# Side-chain swaps in a minibinder against a DUF3842 protein

The target was a bacterial DUF3842 family protein.

Target sequence: MKIAVIDGQGGGIGKALVDAVRSAHSNGFFGQEAIELYALGTNALATSLMLRSGANYGATGENAILINAPKMDIIMGPIGIISANALLGELTPKMAEAISSAEAAKILIPIHKCNITVAGVVPKALGGYIEDAIDYVKSKMA

Starting minibinder: MTKEEKIALKEKLKAEGASEESLQKIFRLVNYGVESISFDKEGDLLTVKLYDSVDKEDMKLMAILFKLDDELNGEKLDNVKIYTSENEVLVQ

Predicted complex (target, then binder):
């Protein structure tokens, strides 16, 4: 299973997601599922943090996201990664199009400051959203 | 990165001897100049390849930036290698 974590700016949400996926995998939460974890940063600092947290591969920039997003089974990150010009402009319209158009399931963290409100979401701390995201990853496994 | 995080990193790099011109170049390289990036967890080594030739002094400052950013995030990155087709630096 190929999972991409996409983030920019300081990379904090991406770091937390990579940490959680790697930890859950190491603890047997995903059973025998093989996971290839891709760190796709809009900048190299975000990519570095995600690689350091246990991603298998890293790549940075618009072309990296455009090329890799269609190859993923799951894409994770802050909800802004599907919104053109999000992350203070680090997320280009082409990036948002490639991510949103990919066949991968999108598992998105809704605490980003990008004027997006998801009706029905109960506010929680980041850790609570991360735990929910890990449950969704498991739900995508056969 | 937040505005506060970027200001903090710039100030720390200035303390390492970075000029304003070098700071602008390094932050541009972080956004647009990286061809490939990988991490070897066994060696605790981040390896960064740049598209274009860059002065060794700026490459050293860029490597320091990766270490400083890691520190701001509560981590400790031991080794950073940055290279081009012409030059390479290793910072510990």
């Amino acid at each position: 299973m190929k999972i991409a974590v996409i983030d920019g700016q300081g990379g904090g949400i991406g770091k937390a997601l990579v940490d959680a996926v790697r930890s859950a995998h190491s603890n047997g939460f995903f059973g025998q599922e093989a996971i290839e974890l891709y760190a796709l940063g809009t900048n190299a600092l975000a990519t570095s943090l995600m690689l350091r947290s246990g991603a298998n591969y890293g790549a940075t920039g618009e072309n990296a996201i455009l090329i890799n997003a269609p190859k993923m089974d799951i894409i994770m990150g802050p909800i802004g990664i599907i919104s053109a010009n999000a992350l203070l402009g680090e997320l280009t319209p082409k990036m948002a199009e490639a991510i949103s158009s990919a066949e991968a399931a999108k598992i998105l963290i809704p605490i980003h400051k990008c004027n997006i409100t998801v009706a029905g979401v109960v506010p929680k701390a980041l850790g609570g959203y991360i735990e929910d995201a890990i449950d969704y990853v498991k739900s995508k496994m056969a | 990165m937040t505005k506060e995080e970027k200001i903090a990193l710039k100030e720390k790099l200035k303390a390492e001897g970075a000029s304003e011109e070098s700071l602008q170049k390094i932050f541009r390289l972080v956004n647009y100049g990286v061809e490939s990036i990988s991490f070897d967890k066994e060696g605790d080594l981040l390896t960064v390849k740049l598209y274009d030739s860059v002065d060794k002094e700026d490459m050293k400052l860029m490597a320091i930036l990766f270490k400083l950013d890691d520190e701001l995030n509560g981590e400790k990155l031991d080794n950073v290698k940055i290279y081009t087709s012409e030059n390479e630096v290793l910072v510990q």

Every structure and effect described here came from a model that predicts structures, and binding was never measured.

## Step 1: E5K/F66R

The starting design served as the first template. Its E5, in helix 1, grazed target G10, while F66, in helix 3, rested against the target's helical residues A44, L45 and S48. With both swapped, computed binding fell steeply.

The variant could not be placed reliably on the target. A charged arginine probably suited the nonpolar patch at A44 and L45 poorly, though E5K may have shared the blame.

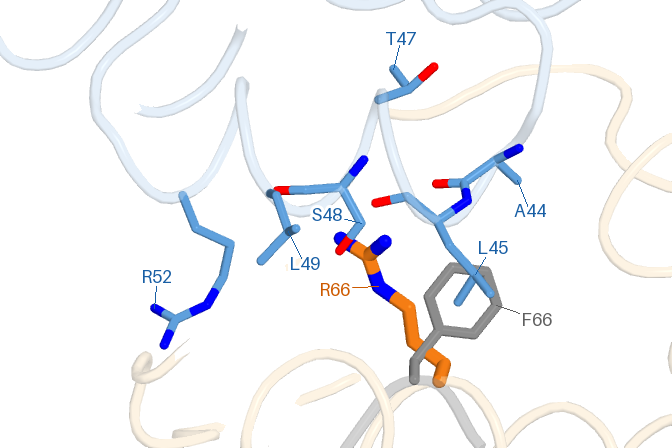
Binder swap F66R laid onto the template's pose, with the old side chain in gray, the new one in orange, and target residues including A44, L45 and S48 in blue. Each close-up shows one of several predicted models, with close polar atoms joined by dashes; the text counts only contacts that most of the models share.

## Step 2: I37V

Binder I37, in strand 1, lay against target T47, S48 and L51. Shortening it by one carbon was predicted to diminish binding, so isoleucine stayed.

V37 kept those neighbors and added target A44, while binder N73 picked up target K15. These contacts did not explain the drop, although valine may have filled the space less snugly.

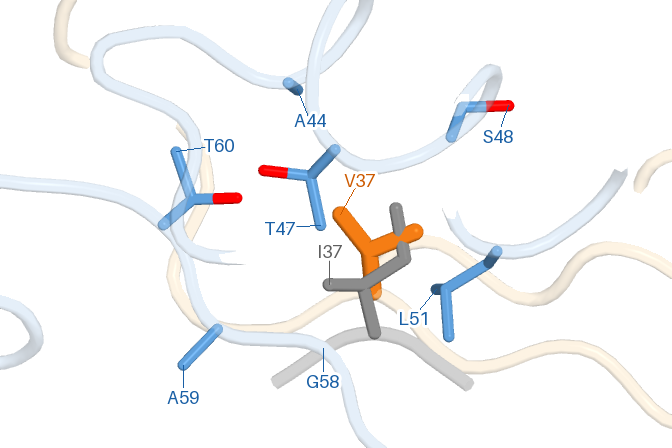
Binder swap I37V among target residues including A44, T47, S48 and L51.

## Step 3: L46V/K76H

In the binder's strand 2, L46 touched target S48, and the backbone of binder loop residue K76 formed a hydrogen bond with target R52. This pair of swaps sent computed binding far down.

No dependable pose emerged. The shorter valine may have fallen short of S48, or histidine may have reshaped the loop, but the effects could not be separated.

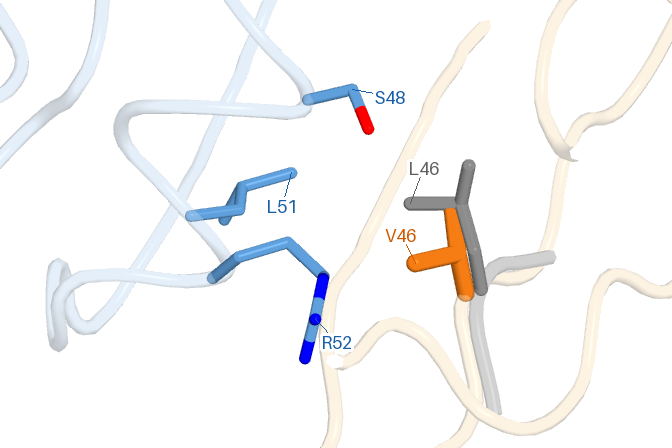
Binder swap L46V overlaid on the template's pose, beside target S48, L51 and R52.

## Step 4: V30Y

V30, in the binder's helix 2, leaned on target L45, and its backbone was hydrogen-bonded to that of target A44. Tyrosine here was predicted to diminish binding greatly.

The binder's placement became uncertain. A hydrogen bond between backbones requires the chains to come close, which likely left too little room for an aromatic ring.

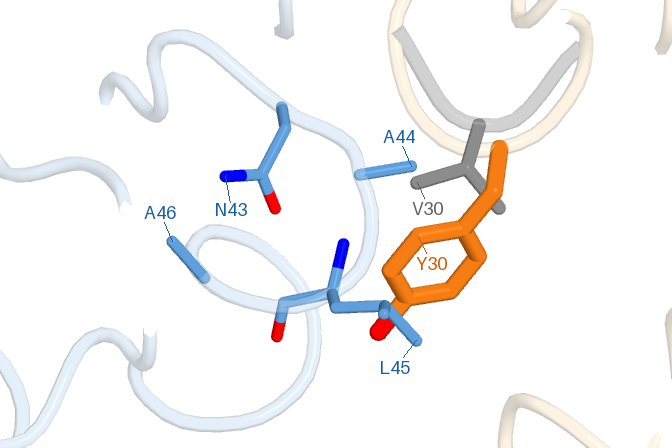
Binder swap V30Y laid onto the template's pose, near target N43, A44, L45 and A46.

## Step 5: E75D

Binder loop residue E75 lay alongside target K15 and formed a salt bridge with it. With the shorter aspartate, computed binding held about level, and the template was unchanged.

D75 lost K15 and only brushed target R52. That suggested the salt bridge contributed little, as is common for charge pairs exposed to water.

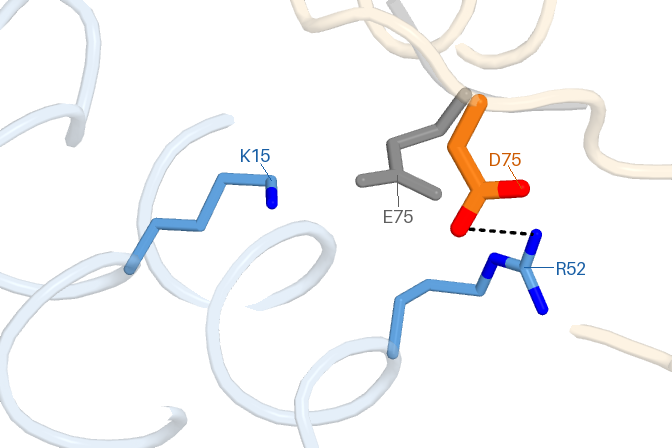
Binder swap E75D with target K15 and R52.

## Step 6: L65M

L65, in the binder's helix 3, sat against target L45. Computed binding dropped sharply when methionine took its place.

The model settled on no reliable complex. Both side chains are nonpolar and similar in size, so leucine's branched, less flexible shape may have mattered, either against the target or within the binder.

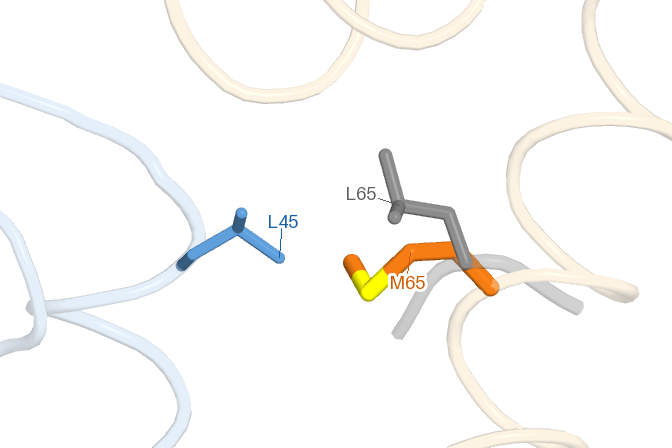
Binder swap L65M overlaid on the template's pose, next to target L45.

## Step 7: V30A

This swap put alanine at binder V30, the helix 2 residue that touched target L45 and shared a backbone hydrogen bond with target A44. The predicted result was a large loss of binding.

No trustworthy pose remained. Alanine can make the same backbone bond, so the likelier problem was lost nonpolar bulk. Taken with V30Y, this pointed to a limited range of acceptable sizes.

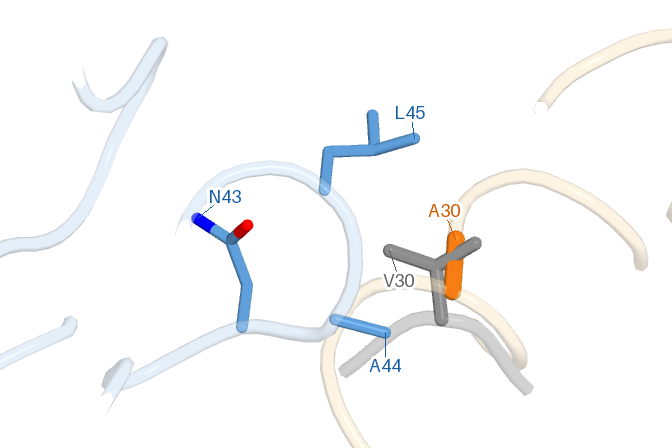
Binder swap V30A beside target N43, A44 and L45.

## Step 8: V34A

V34, in a binder loop, rested on target A44. Trimming it to alanine brought computed binding down, and valine was retained.

A34 hardly reached A44. Binder I37 traded target S48 for A44, and binder M1 lost its backbone hydrogen bond to target Q9. Valine may have acted as a spacer that kept other contacts aligned.

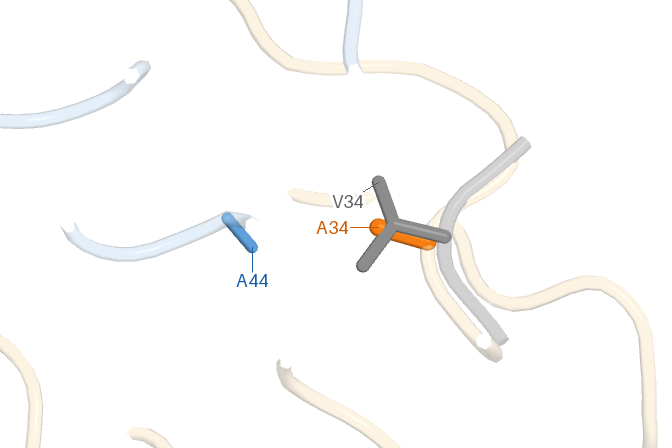
Binder swap V34A next to target A44.

## Step 9: M1L/F39E

M1, in the binder's opening loop, touched target L45 and made a backbone hydrogen bond with target Q9. Binder F39, in strand 1, lay on target L51 and R52. Together the swaps were predicted to diminish binding severely.

The variant had no well-defined pose. Glutamate could in principle pair with R52, but it was probably a poor substitute for a ring against L51. This step alone could not divide the loss between the swaps.

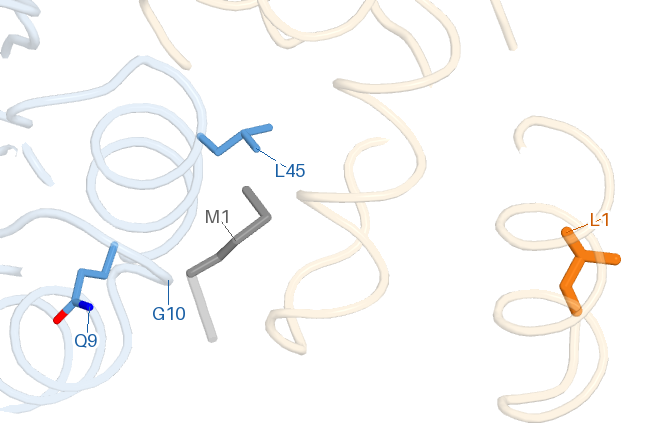
Binder swap M1L laid onto the template's pose, with target Q9, G10 and L45.

## Step 10: F66H

Here the only change was at binder F66, the helix 3 ring covering target A44, L45 and S48. With histidine, computed binding went down a long way.

The model could not position this binder with confidence. Histidine is aromatic but smaller and more polar than phenylalanine, so it likely matched this mostly nonpolar patch poorly.

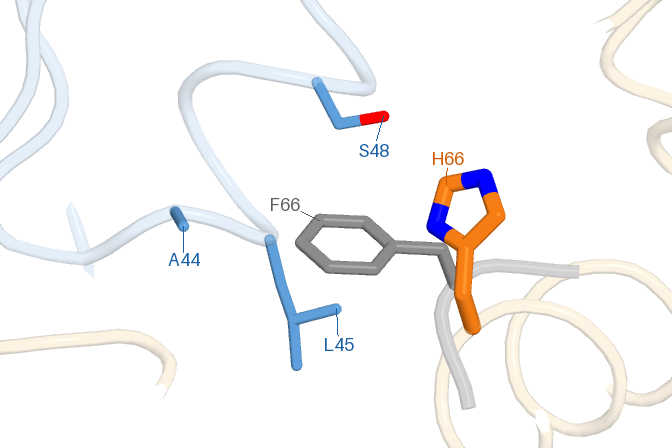
Binder swap F66H overlaid on the template's pose, against target A44, L45 and S48.

## Step 11: K60E/F66Y

Both swaps fell in the binder's helix 3, where K60 had no lasting target contact and F66 met target A44, L45 and S48. Predicted binding plunged.

No convincing pose was found. Tyrosine's extra hydroxyl may have lacked room or a hydrogen-bonding partner, although the charge reversal at position 60 could also have unsettled the binder.

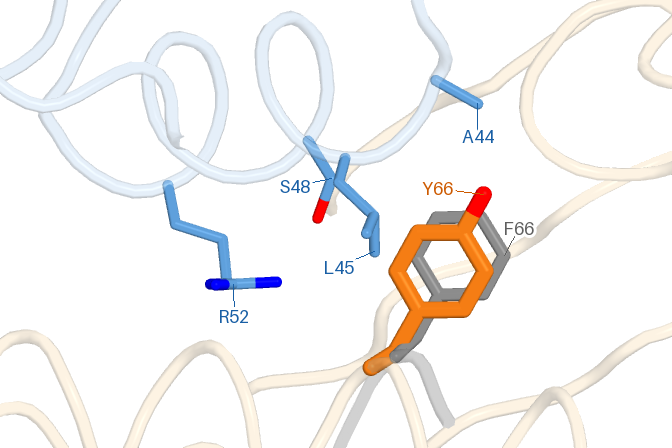
Binder swap F66Y with target A44, L45, S48 and R52.

## Step 12: F66W

Tryptophan next replaced binder F66, bringing a larger ring system to the site facing target A44, L45 and S48. It was predicted to diminish binding heavily, leaving the starting design as the template.

The complex was again uncertain, perhaps because tryptophan was too bulky. Alongside histidine, it suggested that aromatic character alone was insufficient at this position.

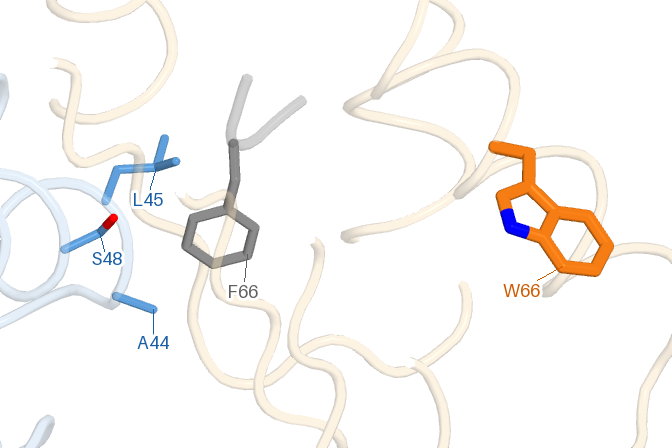
Binder swap F66W laid onto the template's pose, facing target A44, L45 and S48.

## Step 13: F39Y

Binder F39, in strand 1, rested against target L51 and R52. Adding a hydroxyl to its ring was predicted to boost binding, and this variant became the template.

Y39 preserved the packing and added a hydrogen bond to R52. Tyrosine likely suited this mixed site because its ring could cover nonpolar atoms while its hydroxyl met a polar partner.

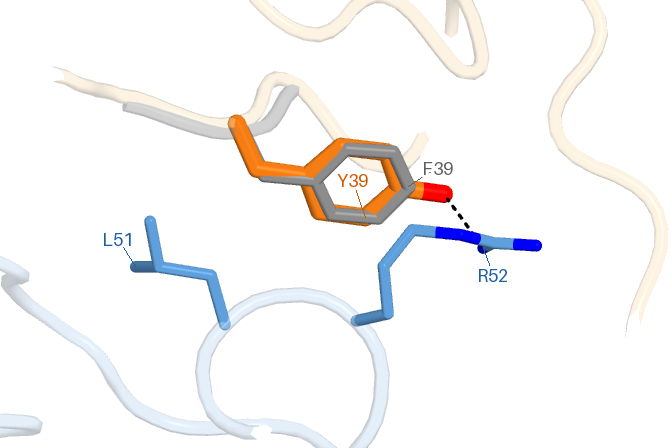
Binder swap F39Y beside target L51 and R52.

## Step 14: D70F

D70, in the binder's helix 3, formed a salt bridge with target R52. Phenylalanine left computed binding essentially unchanged and was not carried forward.

F70 lay against target S48, L49 and R52. Binder E75 gained a salt bridge to R52, binder L77 lost touch with that arginine, and binder I37 shifted from target S48 to A44. The gains and losses may have canceled, and the aspartate appeared dispensable.

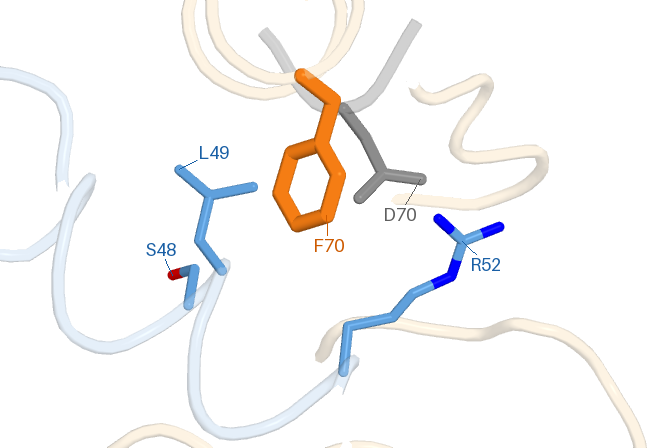
Binder swap D70F with target S48, L49 and R52.

## Step 15: L46V/L77F

Binder L46, in strand 2, contacted target S48, while binder loop residue L77 leaned on target R52. Computed binding sank far below that of the template, which stayed in place.

There was no reliable pose to inspect. L46V had now appeared in two steep declines, making it a suspect, but it was never tested alone, and the bulkier F77 could have crowded R52.

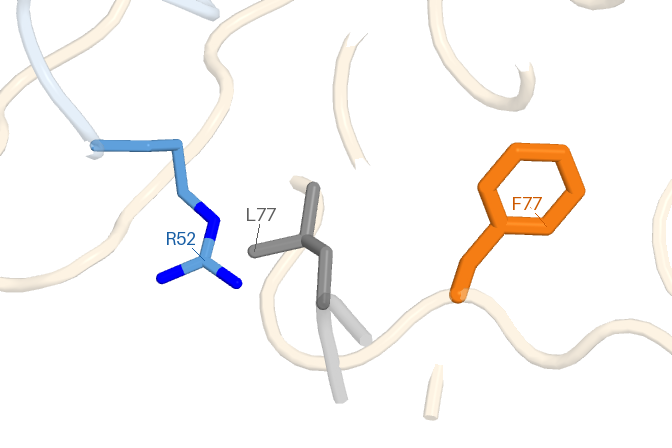
Binder swap L77F overlaid on the template's pose, next to target R52.

## Step 16: V30L/Y83K

In this template, V30 of helix 2 touched target N43, A44 and L45 and kept its backbone hydrogen bond with A44. Binder Y83, in strand 3, made no persistent target contact. Computed binding went up, and both swaps joined F39Y in the template.

L30 retained the backbone bond and the packing against L45, K83 had no steady contact either, and binder V34 lost target A44. Leucine may have fitted a space that alanine underfilled and tyrosine overfilled. However, the contacts did not explain the gain, and an indirect effect of Y83K remained possible.

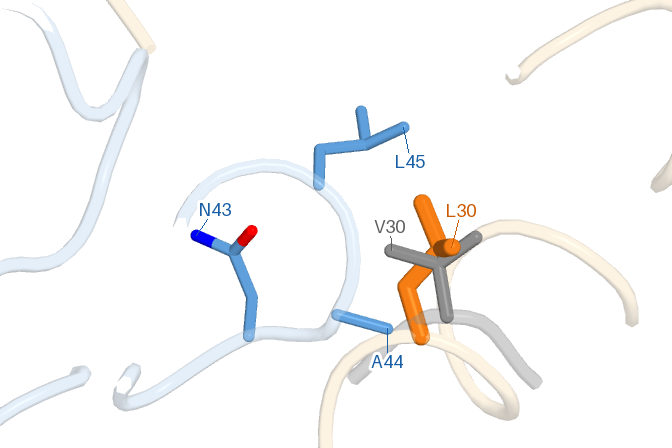
Binder swap V30L near target N43, A44 and L45.

## Step 17: M1L

Binder M1 lay against target Q9 and L45, with its backbone hydrogen-bonded to that of Q9. Leucine, now introduced alone, was predicted to diminish binding, so methionine stayed.

L1 touched target G10 and L45 but lost Q9, including the hydrogen bond. The branched side chain may have nudged the chain's end out of position. The milder drop compared with step 9 hinted that F39E had contributed there, although the templates differed.

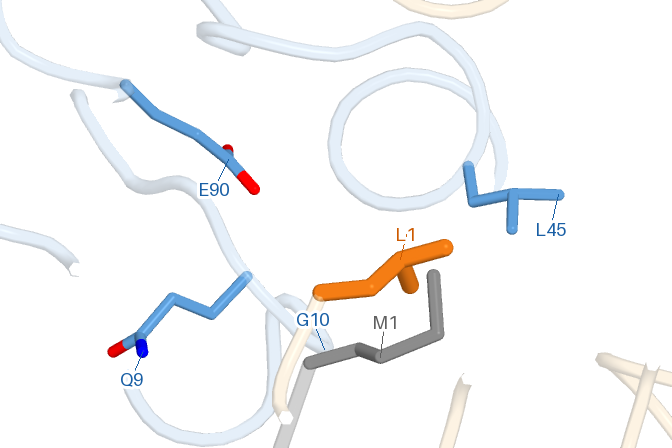
Binder swap M1L with target Q9, G10, L45 and E90.

## Step 18: D70A

Binder D70, in helix 3, still formed its salt bridge with target R52. Cutting it back to alanine raised computed binding, and the swap was kept.

A70 only skimmed R52. That arginine also lost its hydrogen bonds with binder Y39 and the K76 backbone, along with its salt bridge to binder D44, so the contacts did not account for the improvement. Alanine favors helices more than aspartate or phenylalanine does, and it may have steadied helix 3.

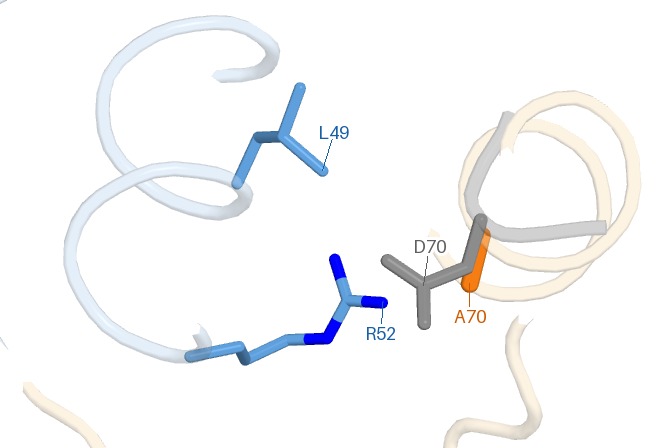
Binder swap D70A beside target L49 and R52.

## The top-ranked design and what the target wanted

The best design came from step 18. It carried V30L/F39Y/D70A/Y83K and had a confidently modelled interface, with predicted binding far above that of the start.

Final sequence: MTKEEKIALKEKLKAEGASEESLQKIFRLLNYGVESISYDKEGDLLTVKLYDSVDKEDMKLMAILFKLDAELNGEKLDNVKIKTSENEVLVQ

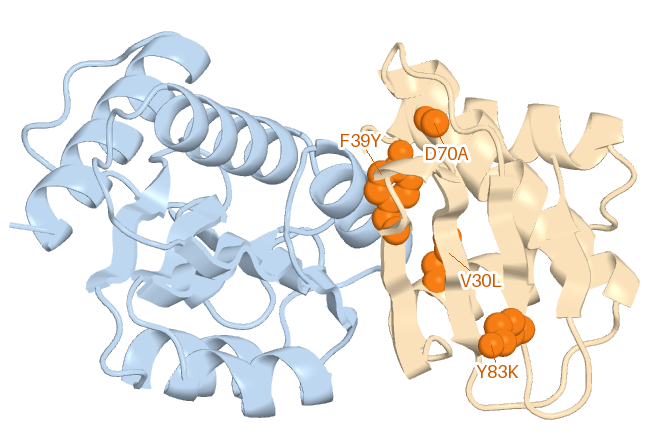
The whole final complex, with the target in pale blue, the binder in pale orange, and side chains that differ from the start as orange spheres.

The predictions favored closely fitted nonpolar side chains around target A44, L45 and S48. On the binder, that meant phenylalanine at 66 and a medium, branched residue at 30, whose backbone bonded to target A44. Leucine at 30 ranked highest, though only tested with Y83K. Methionine at 1, valine at 34 and isoleucine at 37 each beat a close relative. So did leucine at 65, even though it was not among the final contacts. Leucine also looked the safer choice at 46.

Around target L51 and R52, the predictions favored tyrosine at binder position 39, although its hydrogen bond did not persist, and alanine at 70. Salt bridges seemed less important, since those from binder D70 and E75 could each be given up without a predicted cost.

The changes to avoid, by these predictions, were shrinking the binder's nonpolar contact residues, putting larger rings at 30 or 66, and bringing polar or charged side chains to position 66. Near target L45, even a conservative swap could take computed binding a long way down.